# Fitting an antibody to Cas2, side chain by side chain

The target is Cas2, a CRISPR-associated endoribonuclease from Nanoarchaeum equitans. The site is a largely helical surface rich in tyrosine and lysine, together with the loop at the protein's N-terminus. The binder is an antibody Fv.

Target sequence: MQYKINMYAIVVYDVNVSRQNQIREFLRKYLYHVQRSVFEGEISPSSLYYMKKILQSYIGETDSLIIYVLRDKSCLMDKIVLGEDKDLQIY

Starting design: VH: QVQLVQSGAEVKKPGSSVKVSCKASGGNFNMLIINWVRQAPGQGLEWMGGIVPLSGRTNYAQKFQGRVTITADKSTSTAYMELSSLRSEDTAVYYCARMEPSEDDPDEFRAVWGQGTTVTVSS VL: QSVLTQPPSASGTPGQRVTISCSGSSSDGDPDSLNWYQQLPGTAPKLLIYDYNTRQSGVPDRFSGSKSGTSASLAISGLQSEDEADYYCAADYSSTDAWVFGGGIKLTVL

Here is the predicted structure of the unmutated complex.
């Protein structure tokens, strides 16, 4: 039985509109869509490596994508949500 | 049933080029990372370069920069590696390899290698 | 160019535990990932371990990987005669955007 250790990732991006849909569809395979350009969730080290490789290959010269990696979910002391929890249709 | 099937063996003259194909079946071609690795007779494995078919982005080993071109054709789910200006020391078995998430568990990964393509460079 | 160093050979007897090393240089930085491959004579390599210590499905649990600093190890417990093969480590270095294979190690089972 393999032992699995999950980290917690937060992805924030500002990318060209031509690449936004593909990046969103890809990130949905791994993380929860929490804001228009923000994804977060638990992720294994292997999935994080793979996700990073795919995203790096897709990012253009004018794009910015940041991955914050926490040792585990417990490092996230609190998540404070202000305002209405609106429609996640934007993905 | 995830597979990579490579084109057949080739005999080439010095100074010519070779283009090896690597057809993927099963899985999702746009989720793949494809790498090319060669092995000269009696020698170890040597990475040549790779491609992410989704984006078309390539990376190459410095040793082969300028001589190797890797491409992917999404419509046929096929990757290609072309090596130019061949020399006798390019005689080797050329492998393509894929890595991708497993269909049943997205946190598990699988790797599959093609059967290899023997390229012999002789005058 | 980054380099991964493996001893050229290793040996063990059936039932023993054998550890195979793979050494990187601190000047190359930490690789983003490191894999272990087994190659039986006349066949394509086969992935055993990816990302330092995760076994690919179907690989017996007597194969295990570990990381220590810039180095990695493959351990094979309960050594069997069919484990006689060449073993390669390979690492992906983001600094050079390149994979590097170690030179390989021939494991002989005595």
């Amino acid at each position: 039985m393999q032992y699995k250790i999950n980290m917690y990732a937060i992805v924030v991006y500002d990318v060209n509109v031509s690449r936004q849909n593909q990046i969103r569809e890809f990130l949905r395979k791994y993380l929860y869509h929490v804001q228009r350009s923000v994804f977060e969730g638990e992720i294994s080290p292997s999935s994080l490596y793979y996700m990073k490789k795919i995203l790096q290959s897709y990012i253009g010269e004018t794009d910015s994508l940041i991955i914050y990696v926490l040792r585990d979910k417990s490092c996230l002391m609190d998540k404070i949500v202000l305002g209405e929890d609106k429609d996640l249709q934007i993905y | 049933q995830v597979q990579l099937v490579q084109s057949g063996a080739e005999v080439k003259k010095p100074g010519s080029s070779v283009k090896v194909s690597c057809k993927a079946s099963g899985g999702n071609f746009n989720m793949l990372i494809i790498n090319w690795v060669r092995q000269a007779p009696g020698q170890g494995l040597e990475w040549m370069g790779g491609i992410v078919p989704l984006s078309g982005r390539t990376n190459y080993a410095q040793k082969f920069q300028g001589r190797v071109t890797i491409t992917a054709d999404k419509s046929t789910s096929t990757a290609y590696m072309e090596l130019s200006s061949l020399r006798s020391e390019d005689t080797a078995v050329y492998y393509c390899a894929r890595m991708e998430p497993s269909e049943d568990d997205p946190d598990e990964f699988r790797a599959v290698w093609g059967q290899g393509t023997t390229v012999t460079v002789s005058s | 160019q980054s380099v991964l160093t493996q001893p050229p050979s290793a040996s063990g007897t059936p039932g023993q535990r054998v550890t195979i090393s793979c050494s990187g240089s601190s000047s190359d930085g930490d690789p983003d990932s490191l894999n272990w491959y087994q190659q039986l004579p006349g066949t394509a390599p086969k992935l055993l371990i990816y990302d330092y210590n995760t076994r690919q499905s179907g690989v017996p649990d007597r194969f295990s990987g570990s990381k220590s600093g810039t180095s990695a190890s493959l351990a094979i417990s309960g050594l069997q005669s069919e484990d006689e093969a060449d073993y390669y480590c390979a690492a992906d270095y983001s600094s050079t955007d390149a994979w590097v294979f170690g030179g390989g190690i021939k494991l002989t089972v005595l």

Structures and outcomes alike are computed, so each verdict comes from a predicted interface rather than an experiment. Binder residues carry H: or L: for the heavy or light chain, and target residues have no prefix. Numbering runs sequentially along each chain. Every round modifies the incumbent, the best design so far, and is judged against it.

## The CDR-L2 edge and CDR-H1

In round 1, L:R55Q is predicted to be binding-neutral. The arginine in CDR-L2 rests against Q2, whereas glutamine finds no lasting partner. That contact seems dispensable, and the starting design remains the incumbent.

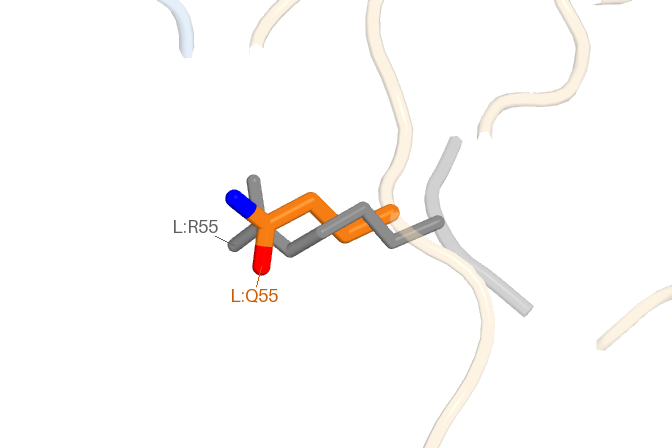
L:R55Q is shown with the old side chain in gray overlaid on the new pose in orange, and no target residue, otherwise blue, near enough to draw. Only one of the repeated predictions is pictured each time, with dashes for its possible hydrogen bonds; the text follows the consensus of the predictions, so the two can differ.

Upon H:M31Y and L:D51H in round 2, the modelled complex forms far less readily. In the incumbent, H:M31 lies against F26 and K29, while L:D51 touches P45 and S46 and hydrogen-bonds to the S46 backbone. The variant cannot be placed reliably, so its contacts are unknown, and neither ring can be blamed alone. Both are dropped.

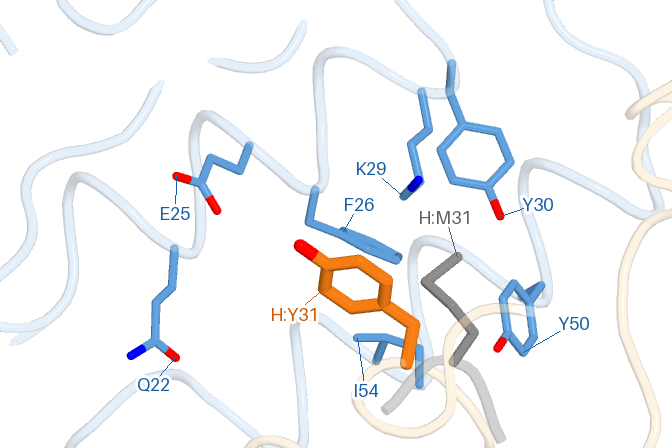
H:M31Y is shown among target residues including F26, K29, Y30 and Y50.

Our model suggests that L:T54V, in round 3, does not affect recognition of the target. Threonine has no stable contact here, and the similarly shaped valine reaches K4. Brushing a flexible lysine apparently adds little, and threonine stays.

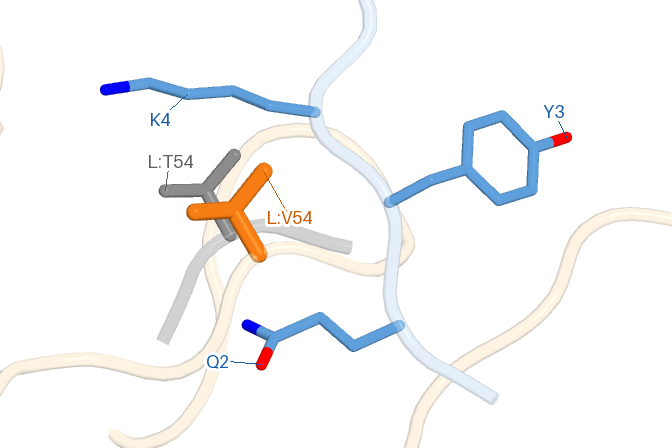
L:T54V is overlaid near target Q2, Y3 and K4.

## CDR-H3 and the loops along the helix

In round 4, H:D107S likely makes the antibody a tighter binder. This CDR-H3 aspartate forms a salt bridge with K4. Serine gives that up and sits against E42, while H:M31 gains contact with Y30. A neutral side chain may suit the neighborhood of acidic E42 better, even at the price of an ion pair. The variant becomes the incumbent.

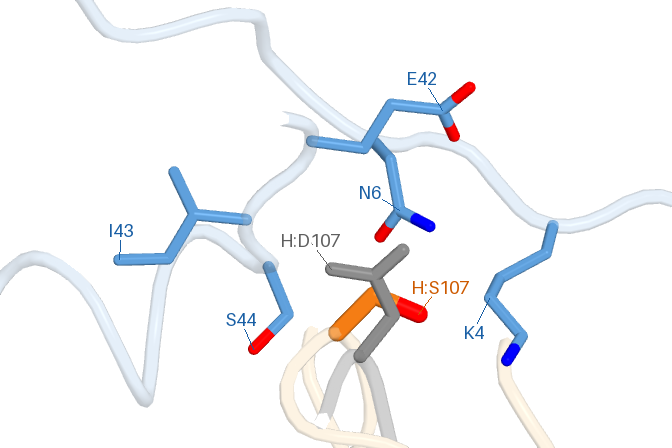
H:D107S is overlaid near target K4, N6, E42 and S44.

Round 5 models L:S33L, which appears to leave binding unaffected. The CDR-L1 serine touches and hydrogen-bonds to S46, whereas leucine spreads across P45, S46, Y49 and Y50. The wider packing may only repay the lost bond, and the incumbent stands.

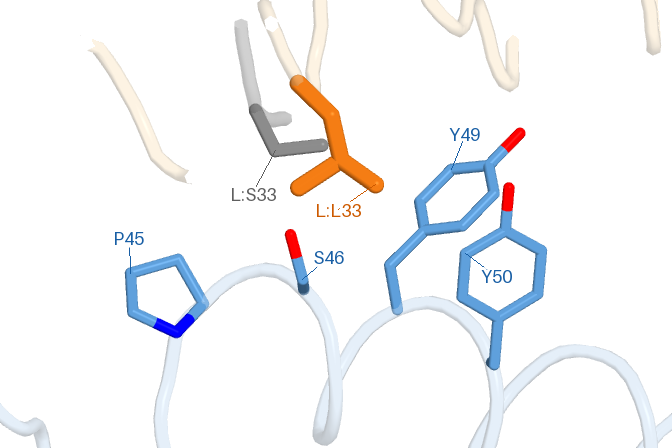
L:S33L is shown with target P45, S46, Y49 and Y50.

Once H:P101N is made in round 6, the predicted interaction is undermined. Proline leans on Y30, but asparagine only grazes S46 and Y49, and the antibody shifts on the target. A small polar side chain plausibly supplies neither the ring's nonpolar surface nor its restraint on CDR-H3. Proline stays.

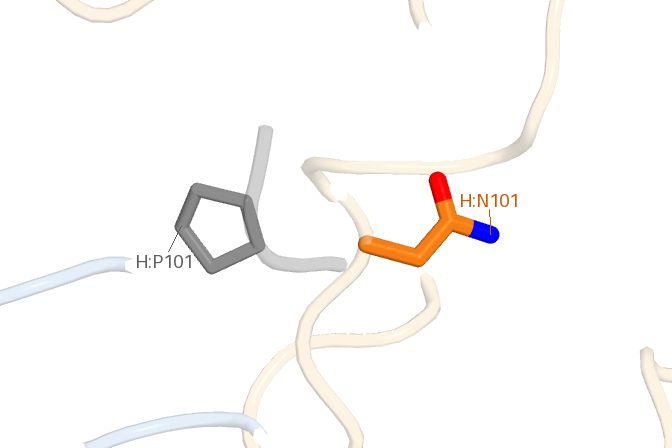
H:P101N is overlaid on the new pose, with no target residue near enough to draw.

In round 7, H:S55T is a loss for predicted binding and is set aside. Both side chains touch and hydrogen-bond to S57, and threonine also reaches Y58. These contacts do not explain the loss, though a branch so near the backbone may fit CDR-H2 poorly.

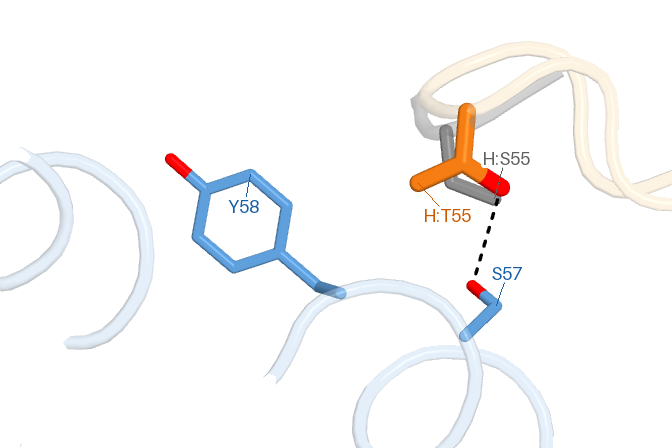
H:S55T is shown beside target S57 and Y58.

## Around target Y49 and Y50

Upon H:M99E and L:D92Y in round 8, the complex is expected to form more readily. H:M99 lies against Y50, whereas glutamate only skims Y49 and Y50. L:D92 touches both tyrosines and hydrogen-bonds to Y50, whereas its replacement contacts just Y49.

The antibody also settles differently: H:M31 gains a backbone hydrogen bond to Y50 and contact with I54, and H:I33 reaches Y49. The benefit may lie in this rearrangement, and it cannot be assigned to one replacement. Both enter the incumbent.

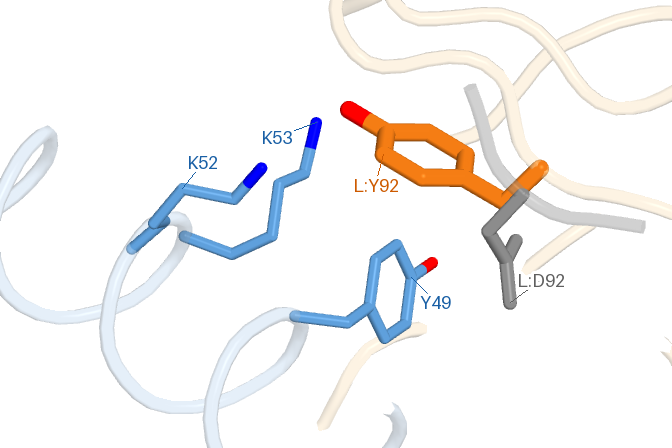
L:D92Y is overlaid near target Y49, K52 and K53.

Our model suggests that H:M31K, in round 9, leaves recognition about the same. Lysine gives up methionine's packing with F26 and I54 and brings a positive charge near K29, yet the backbone bond to Y50 survives. That bond, which needs no particular side chain, may explain the tolerance. Methionine is retained.

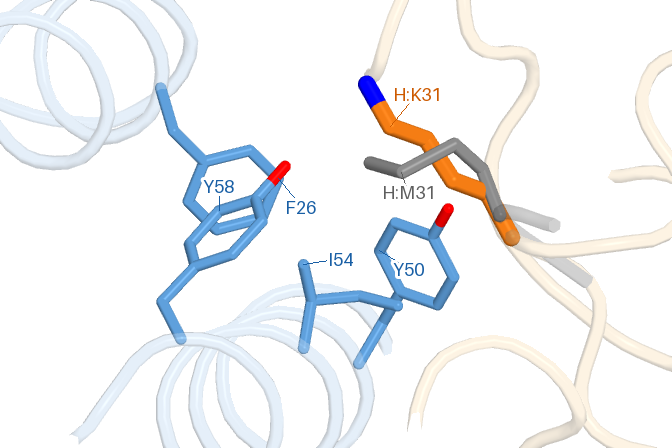
H:M31K is shown with target F26, Y50, I54 and Y58.

In round 10, H:E99L likely makes the antibody neither tighter nor looser. Glutamate's contact with Y49 and Y50 is marginal, and leucine holds no consistent contact at all. The charge therefore seems unnecessary, although the incumbent keeps it.

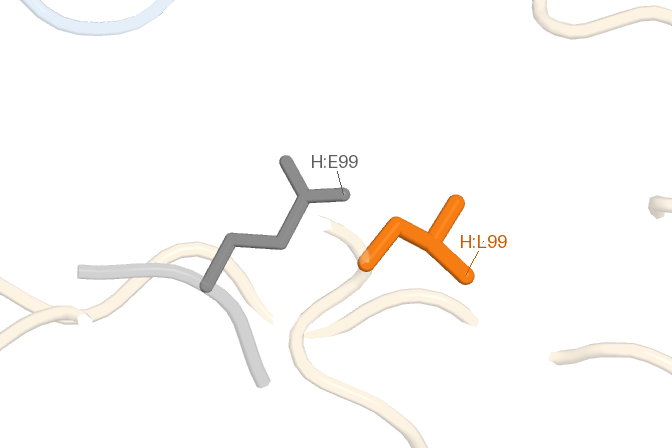
H:E99L is overlaid on the new pose, with no target residue within drawing range.

Round 11 models L:S33L on the current incumbent, and it appears to enhance binding slightly. In this pose serine merely touches P45, so it has no hydrogen bond to surrender, and leucine covers P45, S46 and Y49. This probably explains the difference from round 5: the worth of a replacement depends on what it displaces. Leucine is carried forward.

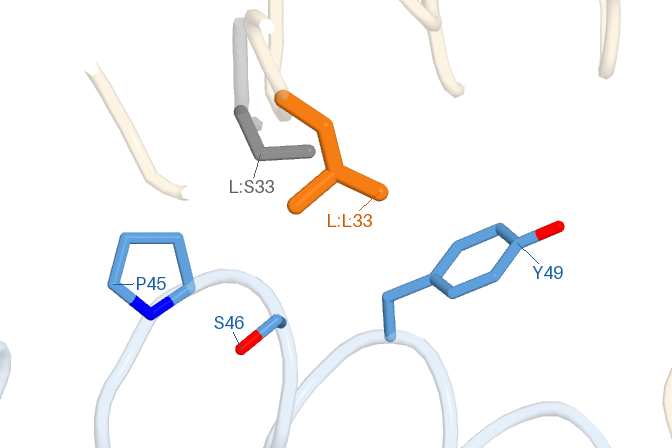
L:S33L is shown against target P45, S46 and Y49.

## CDR-L2 between the helix and the N-terminal loop

Once L:D51F is made in round 12, the computed interaction is severely undermined. Aspartate fits against P45 and S46, hydrogen-bonding to both the backbone and the side chain of S46. Phenylalanine can make neither bond and may be too bulky, although the variant yields no trustworthy pose to inspect. It is discarded.

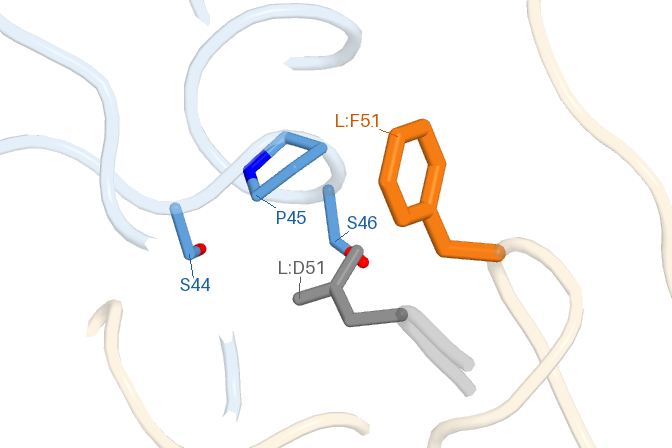
L:D51F is shown with target S44, P45 and S46.

In round 13, L:D51I is a loss for modelled binding. Isoleucine still touches P45 and S46 and adds I5, but the hydrogen bonds vanish. Backbone amides at the start of a helix often welcome an acceptor such as aspartate, and nonpolar contact seems a poor substitute. Aspartate stays.

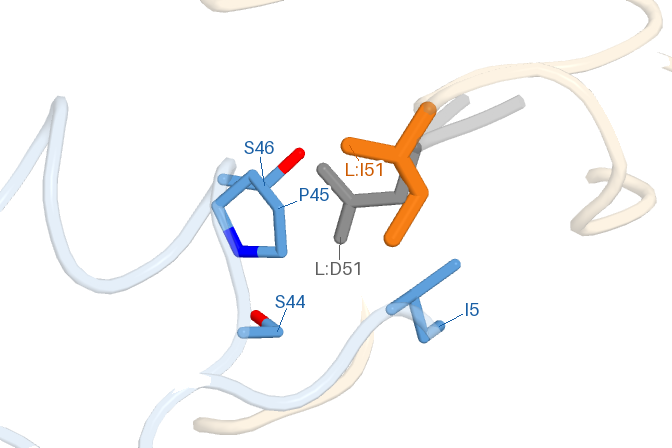
L:D51I is shown with target I5, S44, P45 and S46.

Upon L:N53Q in round 14, the predicted complex forms about as readily as before. Both amides hydrogen-bond to the Y3 backbone and touch I5. The backbone bond from this position to Q2 disappears, but L:R55 gains one, which may compensate. The incumbent is unchanged.

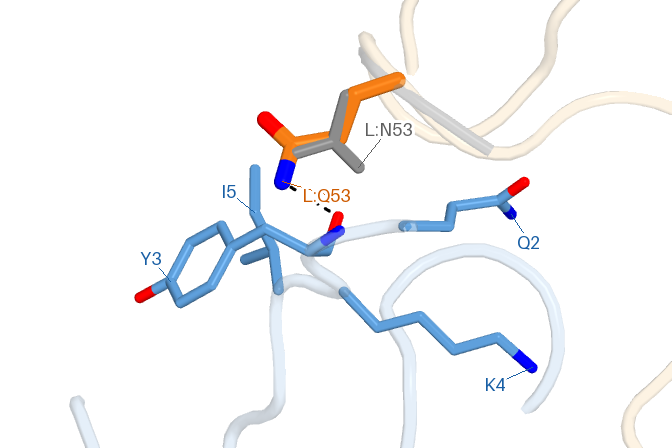
L:N53Q is shown along target Q2, Y3, K4 and I5.

## CDR-H3 beside target Y30, S47 and Y50

Our model suggests that H:P101L, in round 15, hinders recognition. Proline now rests on Y50, and leucine extends to Y30 and S47 as well. Meanwhile H:F109 loses S47 and Y50, so leucine may gain its contacts by disturbing the surrounding loop. Proline is kept.

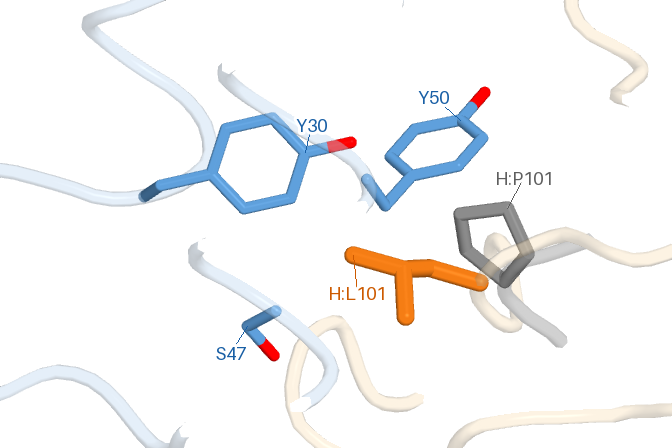
H:P101L is shown with target Y30, S47 and Y50.

In round 16, H:F109S with L:D51Q likely makes a looser binder. Serine abandons the phenylalanine's contacts with S46, S47 and Y50. Glutamine preserves the hydrogen bonds to S46 and also bonds to S44. Lost aromatic packing is a plausible cause, but glutamine's extra length and missing charge could matter too. Neither replacement is adopted.

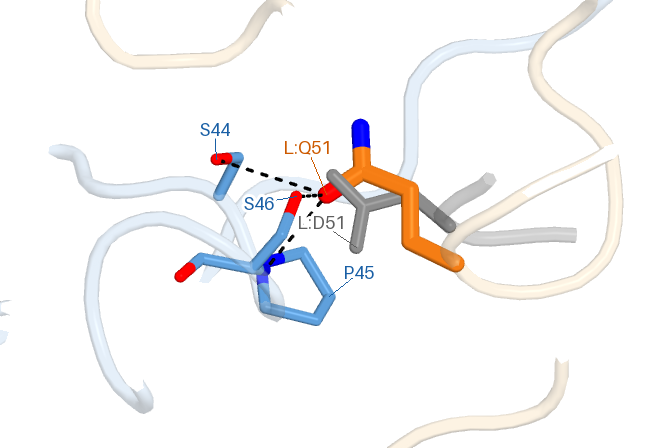
L:D51Q is shown beside target S44, P45 and S46.

Round 17 models H:F109Y, which appears to leave binding unaffected. Of the phenylalanine's partners, tyrosine keeps only S46, while H:E100 picks up Y50. Either ring seems acceptable, and phenylalanine remains.

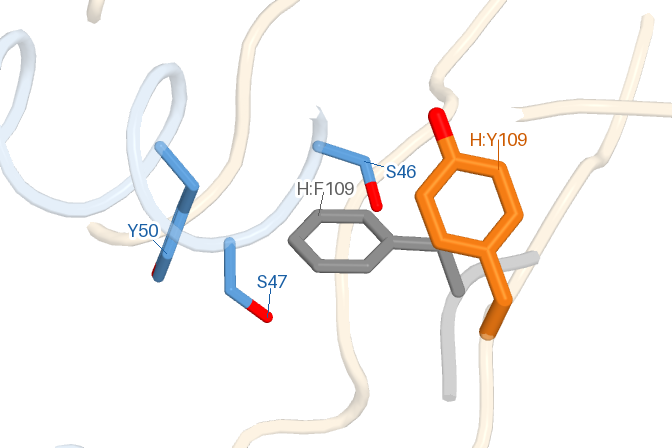
H:F109Y is shown with target S46, S47 and Y50.

Once H:S55N and H:P101I are made in round 18, the predicted interaction is preserved. Asparagine maintains serine's hydrogen bond to S57. Isoleucine adds Y30 and S47 to proline's contact with Y50, and H:F109 again loses S47 and Y50. Those changes mirror round 15, so they cannot alone explain leucine's penalty. Isoleucine may fit better, or asparagine may offset a cost. The incumbent stands.

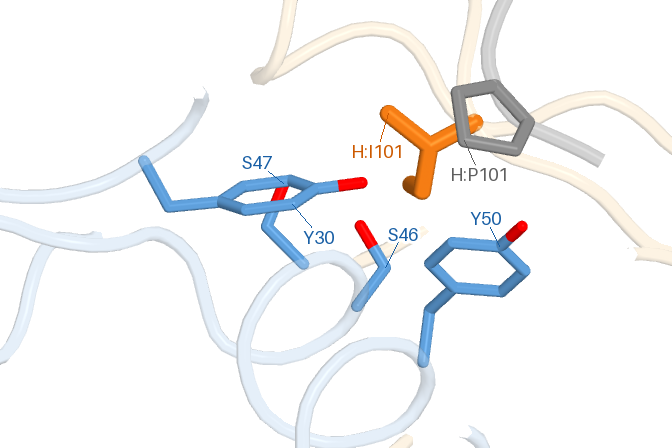
H:P101I is shown with target Y30, S46, S47 and Y50.

In round 19, H:S107Y with L:W99M is computed to be binding-neutral. Serine hardly reaches K4 and S47, whereas tyrosine lies against Y30 and S47 and bonds to the Y30 backbone. Methionine loses tryptophan's hydrogen bond to Y49 and only brushes that ring. The effects may cancel or may both be small, and neither replacement is kept.

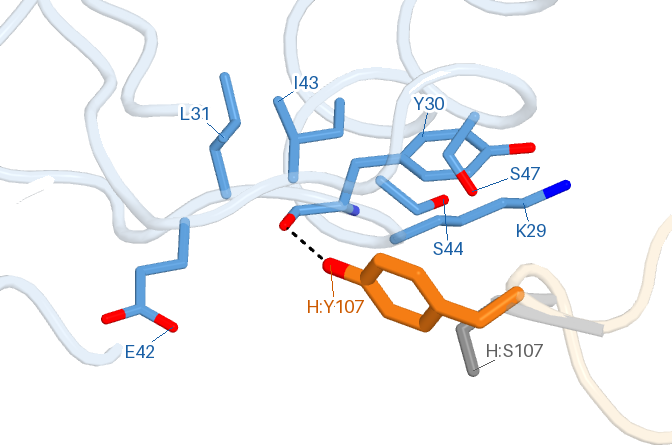
H:S107Y is shown among target residues including Y30, E42, S44 and S47.

## The whole interface

The best design is the incumbent from round 11, carrying H:M99E, H:D107S, L:S33L and L:D92Y. It is predicted to bind far better than the starting design, and its interface is modelled with confidence.

Final design: VH: QVQLVQSGAEVKKPGSSVKVSCKASGGNFNMLIINWVRQAPGQGLEWMGGIVPLSGRTNYAQKFQGRVTITADKSTSTAYMELSSLRSEDTAVYYCAREEPSEDDPSEFRAVWGQGTTVTVSS VL: QSVLTQPPSASGTPGQRVTISCSGSSSDGDPDLLNWYQQLPGTAPKLLIYDYNTRQSGVPDRFSGSKSGTSASLAISGLQSEDEADYYCAAYYSSTDAWVFGGGIKLTVL

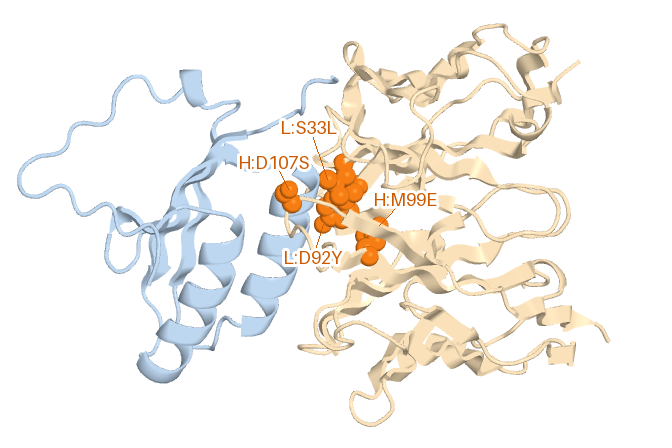
The final complex shows the target in pale blue and the binder in pale orange, with side chains that differ from the start as orange spheres.

The predictions favor a binder that covers the helix from P45 to Y58 with nonpolar side chains and secures it with polar contacts. H:I33, H:P101, H:F109, L:L33 and L:Y92 gather around Y49 and Y50. Farther along, L:D97 pairs with K53 and H:S55 bonds to S57, while L:N53 holds the N-terminal loop.

The clearest preference is for L:D51, a compact hydrogen-bond acceptor facing S46, as every variant lacking it fares worse. The predictions also favor a neutral residue over aspartate at H:107, probably an aromatic ring at H:109, and, slightly and only in the later pose, leucine at L:33. Tyrosine at L:92 is favored as part of a pair with H:E99, although leucine serves equally well at H:99.

The replacements to avoid, by these predictions, are bulky or nonpolar residues at L:51, asparagine or leucine at H:101, and threonine at H:55. Several of these touch more of Cas2 than the residues they replace, so added contact alone is a poor guide to what this surface favors.